Minibinder substitutions against a nuclear transport factor 2 family protein

This site posed a problem of mixed chemistry: a binder had to cover aromatic and aliphatic side chains while accommodating the charges and exposed backbone around them. The target was a nuclear transport factor 2 family protein from Pseudomonadota, and the starting design was a 74-residue helical minibinder. All structures and outcomes were computed, and none was checked by experiment.

Target sequence: MCKNFVRDWLGTYSTGDLDGCMASYADDAVFEDPIFGERVEGKDAIRKAFSGFFFSGVTKLRFLDWDGGPDGGAVQWEWTAKWGPDRTFLGFDASNKTFTVRGTTVLKLRAGKIVHQTDYWDARNALSQIGAI

Starting binder sequence: SEFDRLARAGVKNMPSMSIEELEDAIAEVERWLDAHEGDHESDAPPEAKRRAGIMMNILASARFALRVRKAEEA

Here is the predicted structure of the unmutated complex.
């Protein structure tokens, strides 16, 4: 059950279904991305932040593995980003570039909803693939 | 348009921006987003949502770049 929830939630990133993605979150959920240095509190604020991710490029997250249970765990995924023209990534020009990197999300769950999410991913490799480093 | 100018400037100039230039760019993008606050709603037109999403992406990159620049000068 938890694995199916996690797989389905991750799949909304690939289909660009922001409304479906947000249905998985508790109203008081917290999202963190230590690579970007972001901490976003509350479902409405998370939706706004995720619009940048969902609507600014083509994203695919391929599910790899889930290690967890009903209270949370870690999901491993592979992120492929295909950027259009006039796009930036971590302060560098990413226009018309593609990268594929591994990542992990640590989730805390309560009553079938995400209450905390922290994303970790291979930023050095992503920047190398777009020629920034 | 103002969107096109901000988006292109954010992409092309950000790697070479000073701390002051990054702070100014962040303020401009924030003002744009405030003026278009409803564009993140599910019933907003698709193109409006796309533009707001691009600006949010630029904002996140600029804030990251500013943090790096400040750490380099510390």
């Amino acid at each position: 059950m938890c694995k199916n929830f996690v797989r389905d939630w991750l799949g909304t990133y690939s289909t660009g279904d922001l409304d479906g993605c947000m249905a998985s979150y508790a109203d008081d959920a917290v999202f963190e991305d230590p690579i970007f240095g972001e901490r976003v509190e509350g479902k409405d604020a998370i939706r706004k932040a995720f619009s940048g991710f969902f609507f600014s490029g083509v994203t695919k997250l391929r599910f790899l593995d889930w290690d967890g249970g009903p209270d949370g765990g870690a999901v491993q995924w592979e992120w492929t980003a295909k950027w259009g023209p006039d796009r930036t990534f971590l302060g560098f020009d990413a226009s018309n570039k593609t990268f594929t990197v591994r990542g992990t999300t640590v989730l805390k769950l309560r009553a079938g909803k995400i209450v905390h999410q922290t994303d970790y991913w291979d930023a050095r490799n992503a920047l190398s693939q777009i020629g920034a480093i | 348009s103002e969107f096109d100018r901000l988006a292109r400037a954010g992409v092309k100039n950000m790697p070479s921006m000073s701390i002051e230039e990054l702070e100014d760019a962040i303020a401009e993008v924030e003002r744009w987003l405030d003026a278009h606050e409803g564009d993140h709603e599910s019933d907003a037109p698709p193109e409006a949502k796309r533009r707001a999403g691009i600006m949010m992406n630029i904002l996140a990159s600029a804030r990251f770049a500013l943090r790096v620049r400040k750490a380099e000068e510390a």

Every substitution was made in the binder. Each design was built on the best one so far, called the parent, and compared with it.

The first design was Ala60Ile+Phe64Arg, in the third helix. Ala60 had grazed target Phe36 and Glu38, while Phe64 lay against target Phe36 and Leu90. The predicted grip neither tightened nor loosened, so the parent stayed. Ile60 packed against target Phe36, Glu38 and Phe53, and Arg64 kept the old packing partners while hydrogen bonding to the target's Ile35 backbone. Losing the aromatic ring may have offset these gains.

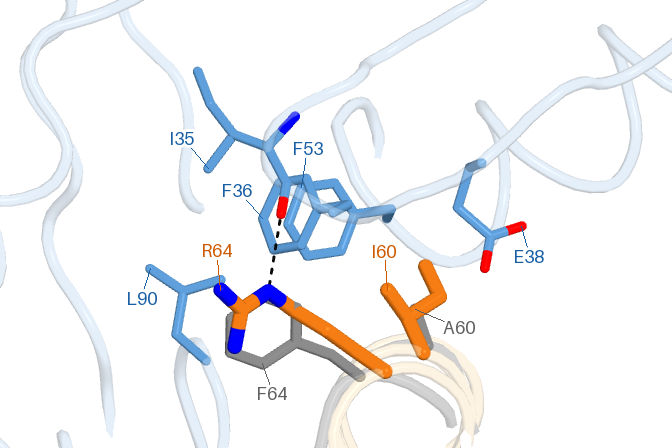
Ala60Ile+Phe64Arg beside target Ile35, Phe36, Glu38, Phe53 and Leu90, with old side chains gray, new ones orange and target residues blue. These views use one predicted model apiece and draw its polar contacts as dashes; the discussion ignores those that don't recur across predictions.

In Lys12Arg+Asn57Tyr, loop residue Lys12 had no steady partner, and Asn57, in the third helix, had lightly touched target Gly52, Ser56, Trp83 and Thr88. Predicted binding trailed far behind the parent's. The complex could not be modelled reliably; tyrosine was perhaps too large for so enclosed a position.

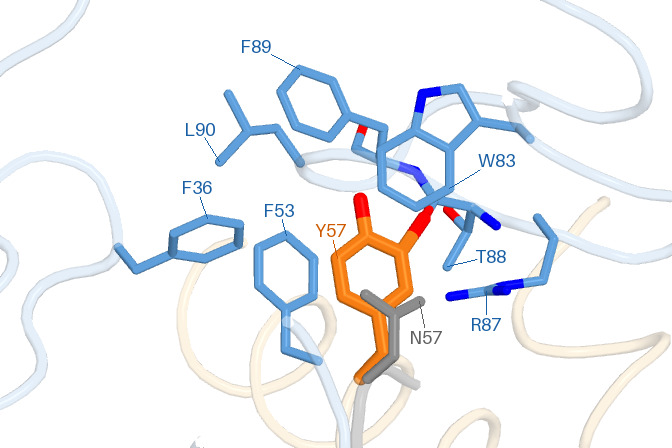
Asn57Tyr among target Phe36, Phe53, Trp83 and Thr88.

Arg8Leu+Pro15Ala replaced a first-helix arginine paired with target Asp86 and a loop proline that brushed target Gly91. Computed affinity seemed about the same, and neither substitution was kept. Leu8 found no steady partner and Ala15 still brushed Gly91, suggesting that the salt bridge was dispensable.

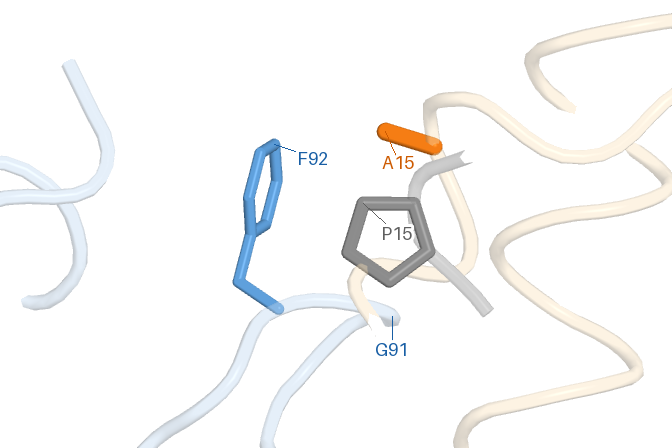
Pro15Ala near target Gly91 and Phe92.

Lys49Gly+Ile54Val shortened third-helix side chains that had rested on target Phe55 and Arg87, respectively. With both in place, the binder was predicted to bind more loosely. No dependable binding geometry emerged. Both substitutions removed nonpolar surface, and glycine may also have destabilized the helix.

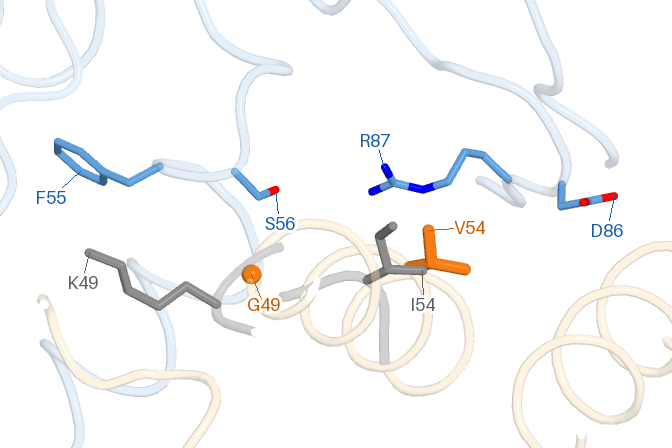
Lys49Gly+Ile54Val with target Phe55, Ser56, Asp86 and Arg87.

His40Ile changed a second-helix residue that had hydrogen bonded to target Ser51 and, through its backbone, to target Arg47. It left the modelled hold far tighter, and this design became the parent. Ile40 kept the backbone bond and packed against target Lys48, Ser51 and Phe55. Covering the phenyl ring and the lysine's hydrocarbon stem was probably worth more than an exposed hydrogen bond, for which water competes.

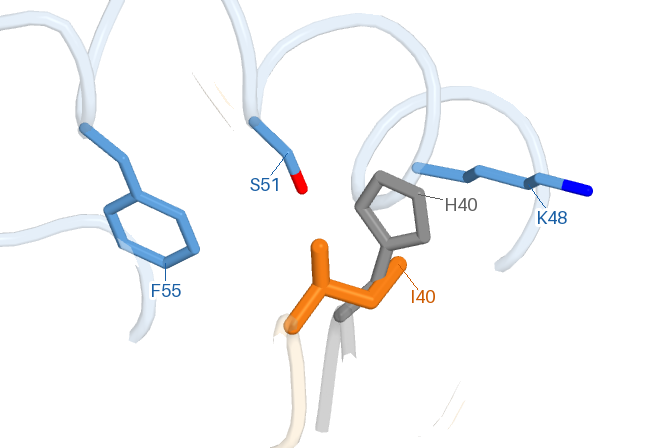
His40Ile beside target Lys48, Ser51 and Phe55.

Val11Tyr+Ile40Thr altered that isoleucine along with a loop valine nestled against target Asp86, Arg87 and Asp93. The predicted grip loosened greatly. Thr40 retained the backbone bond and the packing on Ser51 but lost Lys48 and Phe55, while Tyr11 only skimmed target Thr88 and Gly91. The result fitted a need for nonpolar bulk at position 40, although Tyr11 may have shared the blame.

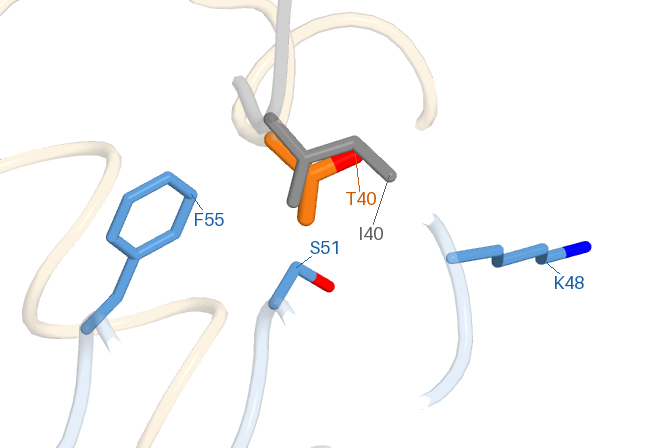
Ile40Thr beside target Lys48, Ser51 and Phe55.

Gly53Glu added a side chain where the third helix passed close to target Ser51, Gly52, Phe55 and Ser56. Modelled binding fell far short of the parent's. The binder could not be placed with confidence, probably because the closely approaching helices left little room for a side chain.

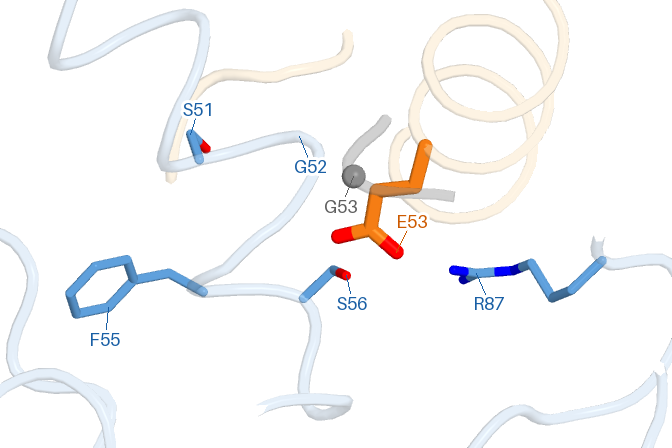
Gly53Glu facing target Ser51, Gly52, Phe55 and Ser56.

Asn57Met+Arg67Ser replaced two polar residues of the third helix. In this parent, Asn57 packed on target Gly52 and hydrogen bonded to target Ser56, while Arg67 bonded to the target's Phe36 backbone. Predicted affinity appeared much lower. The binding geometry was uncertain, but methionine could not have reproduced the amide's bonding, and serine probably lacked arginine's reach.

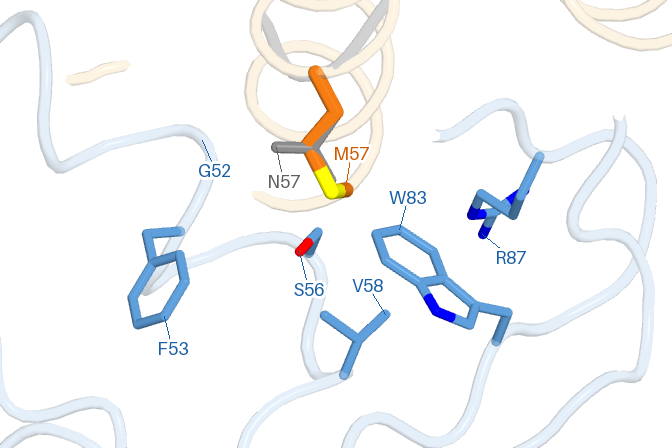
Asn57Met, laid onto the parent's pose, near target Gly52, Phe53, Ser56 and Trp83.

Val11Leu+Arg67Leu put leucines in place of the valine on target Asp86, Arg87 and Asp93 and the arginine bonded to target Phe36. Once they were introduced, the binder was expected to bind far more loosely. Leu11 exchanged Asp93 for target Thr88, Leu67 merely grazed target Gly37, and binder Asn57 lost its bond to target Ser56. The missing hydrogen bonds were a plausible cause.

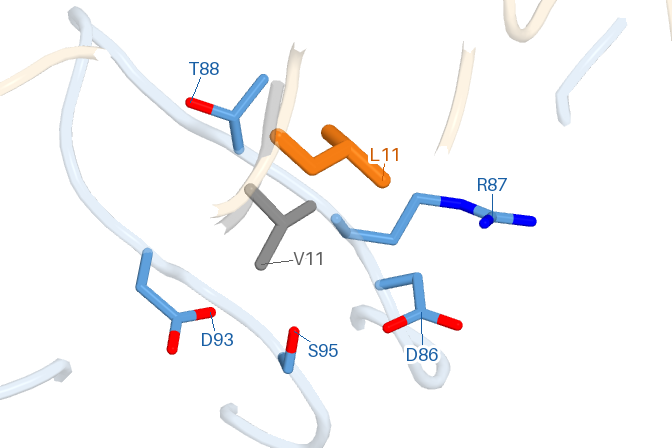
Val11Leu with target Asp86, Arg87, Thr88 and Asp93.

Lys49Glu reversed the charge of the lysine lying on target Phe55. This left the computed hold far looser, with no trustworthy model of the complex. Like glycine earlier, glutamate lacked lysine's long hydrocarbon stem and positive charge, either of which could have suited an aromatic ring.

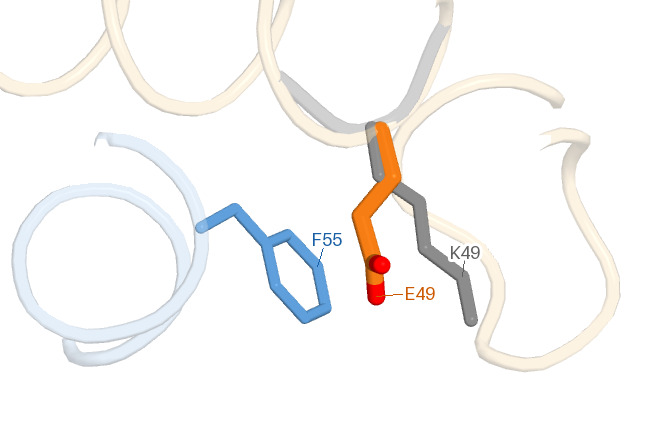
Lys49Glu, laid onto the parent's pose, beside target Phe55.

Ala7Arg+Ala60Lys lengthened residues in the first and third helices that had only light contact with target Asp86 and Glu38, respectively. The predicted grip tightened, and the pair was carried into a new parent. Arg7 hydrogen bonded to the backbone of target Pro85 and Asp86, despite the like charge of target Arg87 nearby. Lys60 packed on target Phe36 and formed a salt bridge with Glu38. Long cationic side chains seemed to suit these acidic spots, though their contributions were not separated.

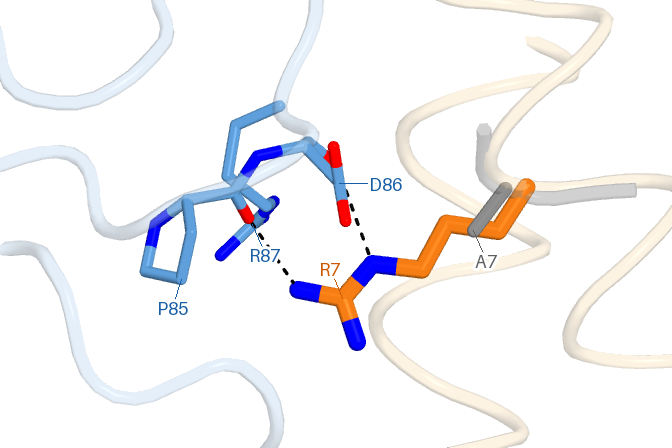
Ala7Arg beside target Pro85, Asp86 and Arg87.

Glu20Ala removed a second-helix charge that had no steady contact with the target. Predicted binding resembled that of the parent, which was retained. Alanine found no partner either, as expected of a position away from the interface.

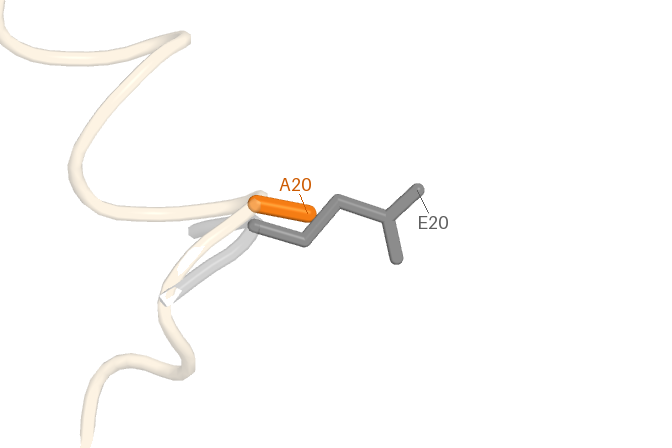
Glu20Ala, with no target residue close enough to be drawn.

Gly53Pro+Ala65Thr changed the glycine facing target Ser51, Gly52, Phe55 and Ser56, plus a third-helix alanine just touching target Gly91. Modelled affinity seemed far lower. Pro53 packed on Gly52 and Ser56, Thr65 barely reached target Leu90 and Gly91, and binder Arg7 traded its bonds to the target backbone for a salt bridge with Asp86. As with glutamate, crowding at position 53 was a likely cause, and proline may also have distorted the helix.

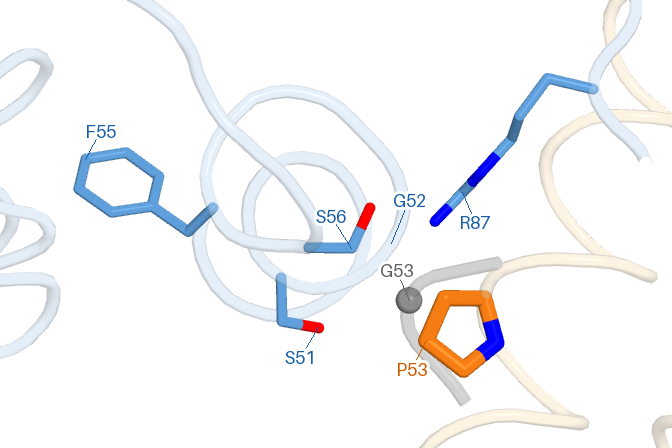
Gly53Pro facing target Ser51, Gly52, Phe55 and Ser56.

Val11Asn+Ser61Tyr replaced the valine on target Asp86, Arg87 and Asp93 and a third-helix serine that hydrogen bonded to target Thr88 and the backbone of Leu90 and Gly91. With these adopted, the binder was predicted to bind more loosely. Asn11 bonded to Asp86, and Tyr61 packed against target Phe36, Thr88, Phe89 and Leu90 but made none of serine's hydrogen bonds. The added packing apparently did not repay the losses.

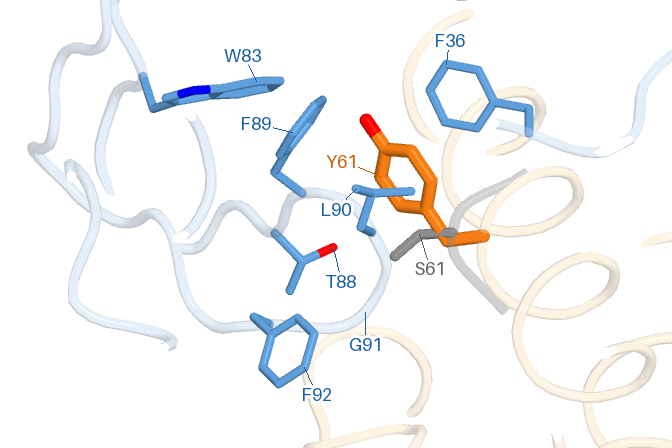
Ser61Tyr among target Phe36, Thr88, Phe89, Leu90 and Gly91.

Gly38Ala+Ile58Lys changed a second-helix glycine with no steady partner and a third-helix isoleucine resting on target Thr88. It left the predicted hold far tighter, and both substitutions entered the parent. Ala38 had no steady contact and Lys58 scarcely touched Thr88, so their own contacts did not explain the gain. Elsewhere, binder Arg7 gained a salt bridge with target Asp86. Alanine may have steadied the helix, and lysine may have suited a partly exposed position.

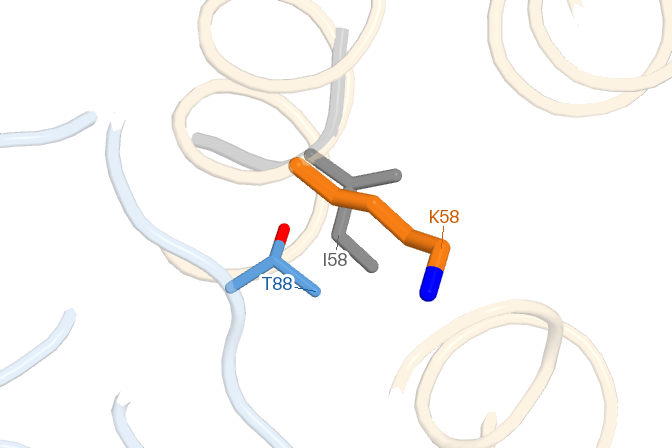
Ile58Lys beside target Thr88.

Lys58Tyr+Ala65Gly replaced residues that only brushed target Thr88 and Gly91, respectively. The computed grip loosened greatly. Tyr58 still barely met Thr88 and Gly65 had no steady contact, while the salt bridges from binder Arg7 and Lys12 to target Asp86 and Asp93 disappeared, although binder Arg8 picked up Asp86. The effect was probably indirect, perhaps through glycine weakening the helix.

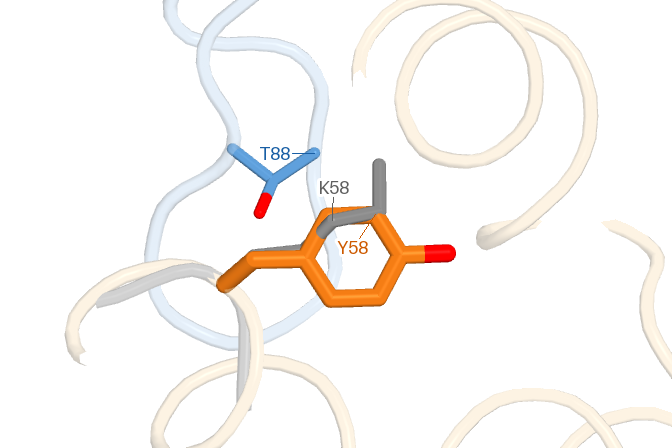
Lys58Tyr beside target Thr88.

Ser61Trp replaced the serine that now hydrogen bonded to target Thr88 and the backbone of Phe89, Leu90 and Gly91. Predicted binding lagged far behind the parent's. Trp61 packed against target Phe36, Thr88, Phe89 and Leu90 and bonded to the Thr88 backbone, but serine's network was gone. Made alone, this substitution supported the inference from tyrosine that a small hydroxyl side chain fitted this loop better than a large ring.

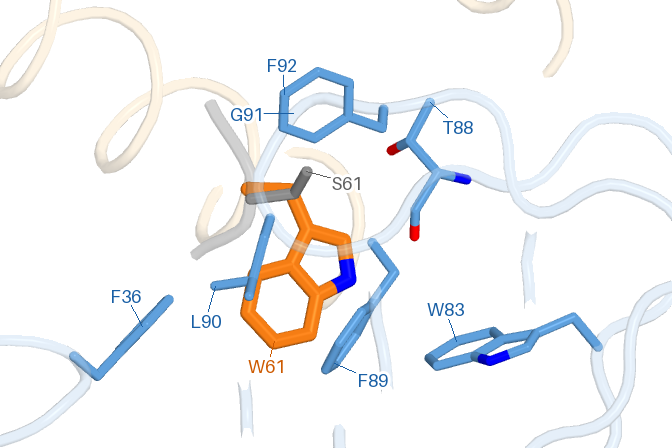
Ser61Trp among target Phe36, Thr88, Phe89, Leu90 and Gly91.

The best design overall carried Ala7Arg+Gly38Ala+His40Ile+Ile58Lys+Ala60Lys. Its interface was modelled with confidence, and its predicted binding far surpassed that of the starting design.

Final binder sequence: SEFDRLRRAGVKNMPSMSIEELEDAIAEVERWLDAHEADIESDAPPEAKRRAGIMMNKLKSARFALRVRKAEEA

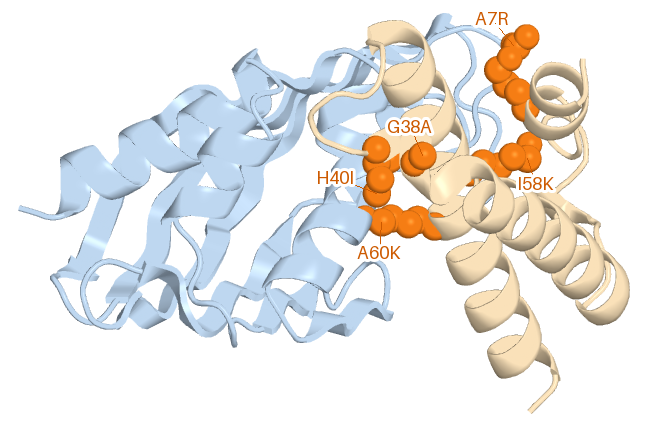
The final complex, with the target pale blue, the binder pale orange and side chains that differ from the start shown as orange spheres.

Against the target helix bearing Lys48, Ser51, Gly52 and Phe55, the predictions favored nonpolar isoleucine at binder position 40, lysine at 49 and glycine at 53. Against the target loop from Thr88 to Gly91, they favored the small, hydrogen-bonding Ser61. Each of these preferences was supported by a single substitution.

Evidence from paired substitutions was less certain. It favored Arg7 and Lys60 near target Asp86 and Glu38, Ala38 together with Lys58, and retention of Val11, Asn57 and Arg67, the latter two for their hydrogen bonds. The predictions argued against crowding position 53, placing aromatic rings at 57 or 61, putting an acid at 49 and introducing glycine or proline into the third helix. Extra packing was favored where it covered nonpolar target surface, but not where it displaced hydrogen bonds to the target's backbone.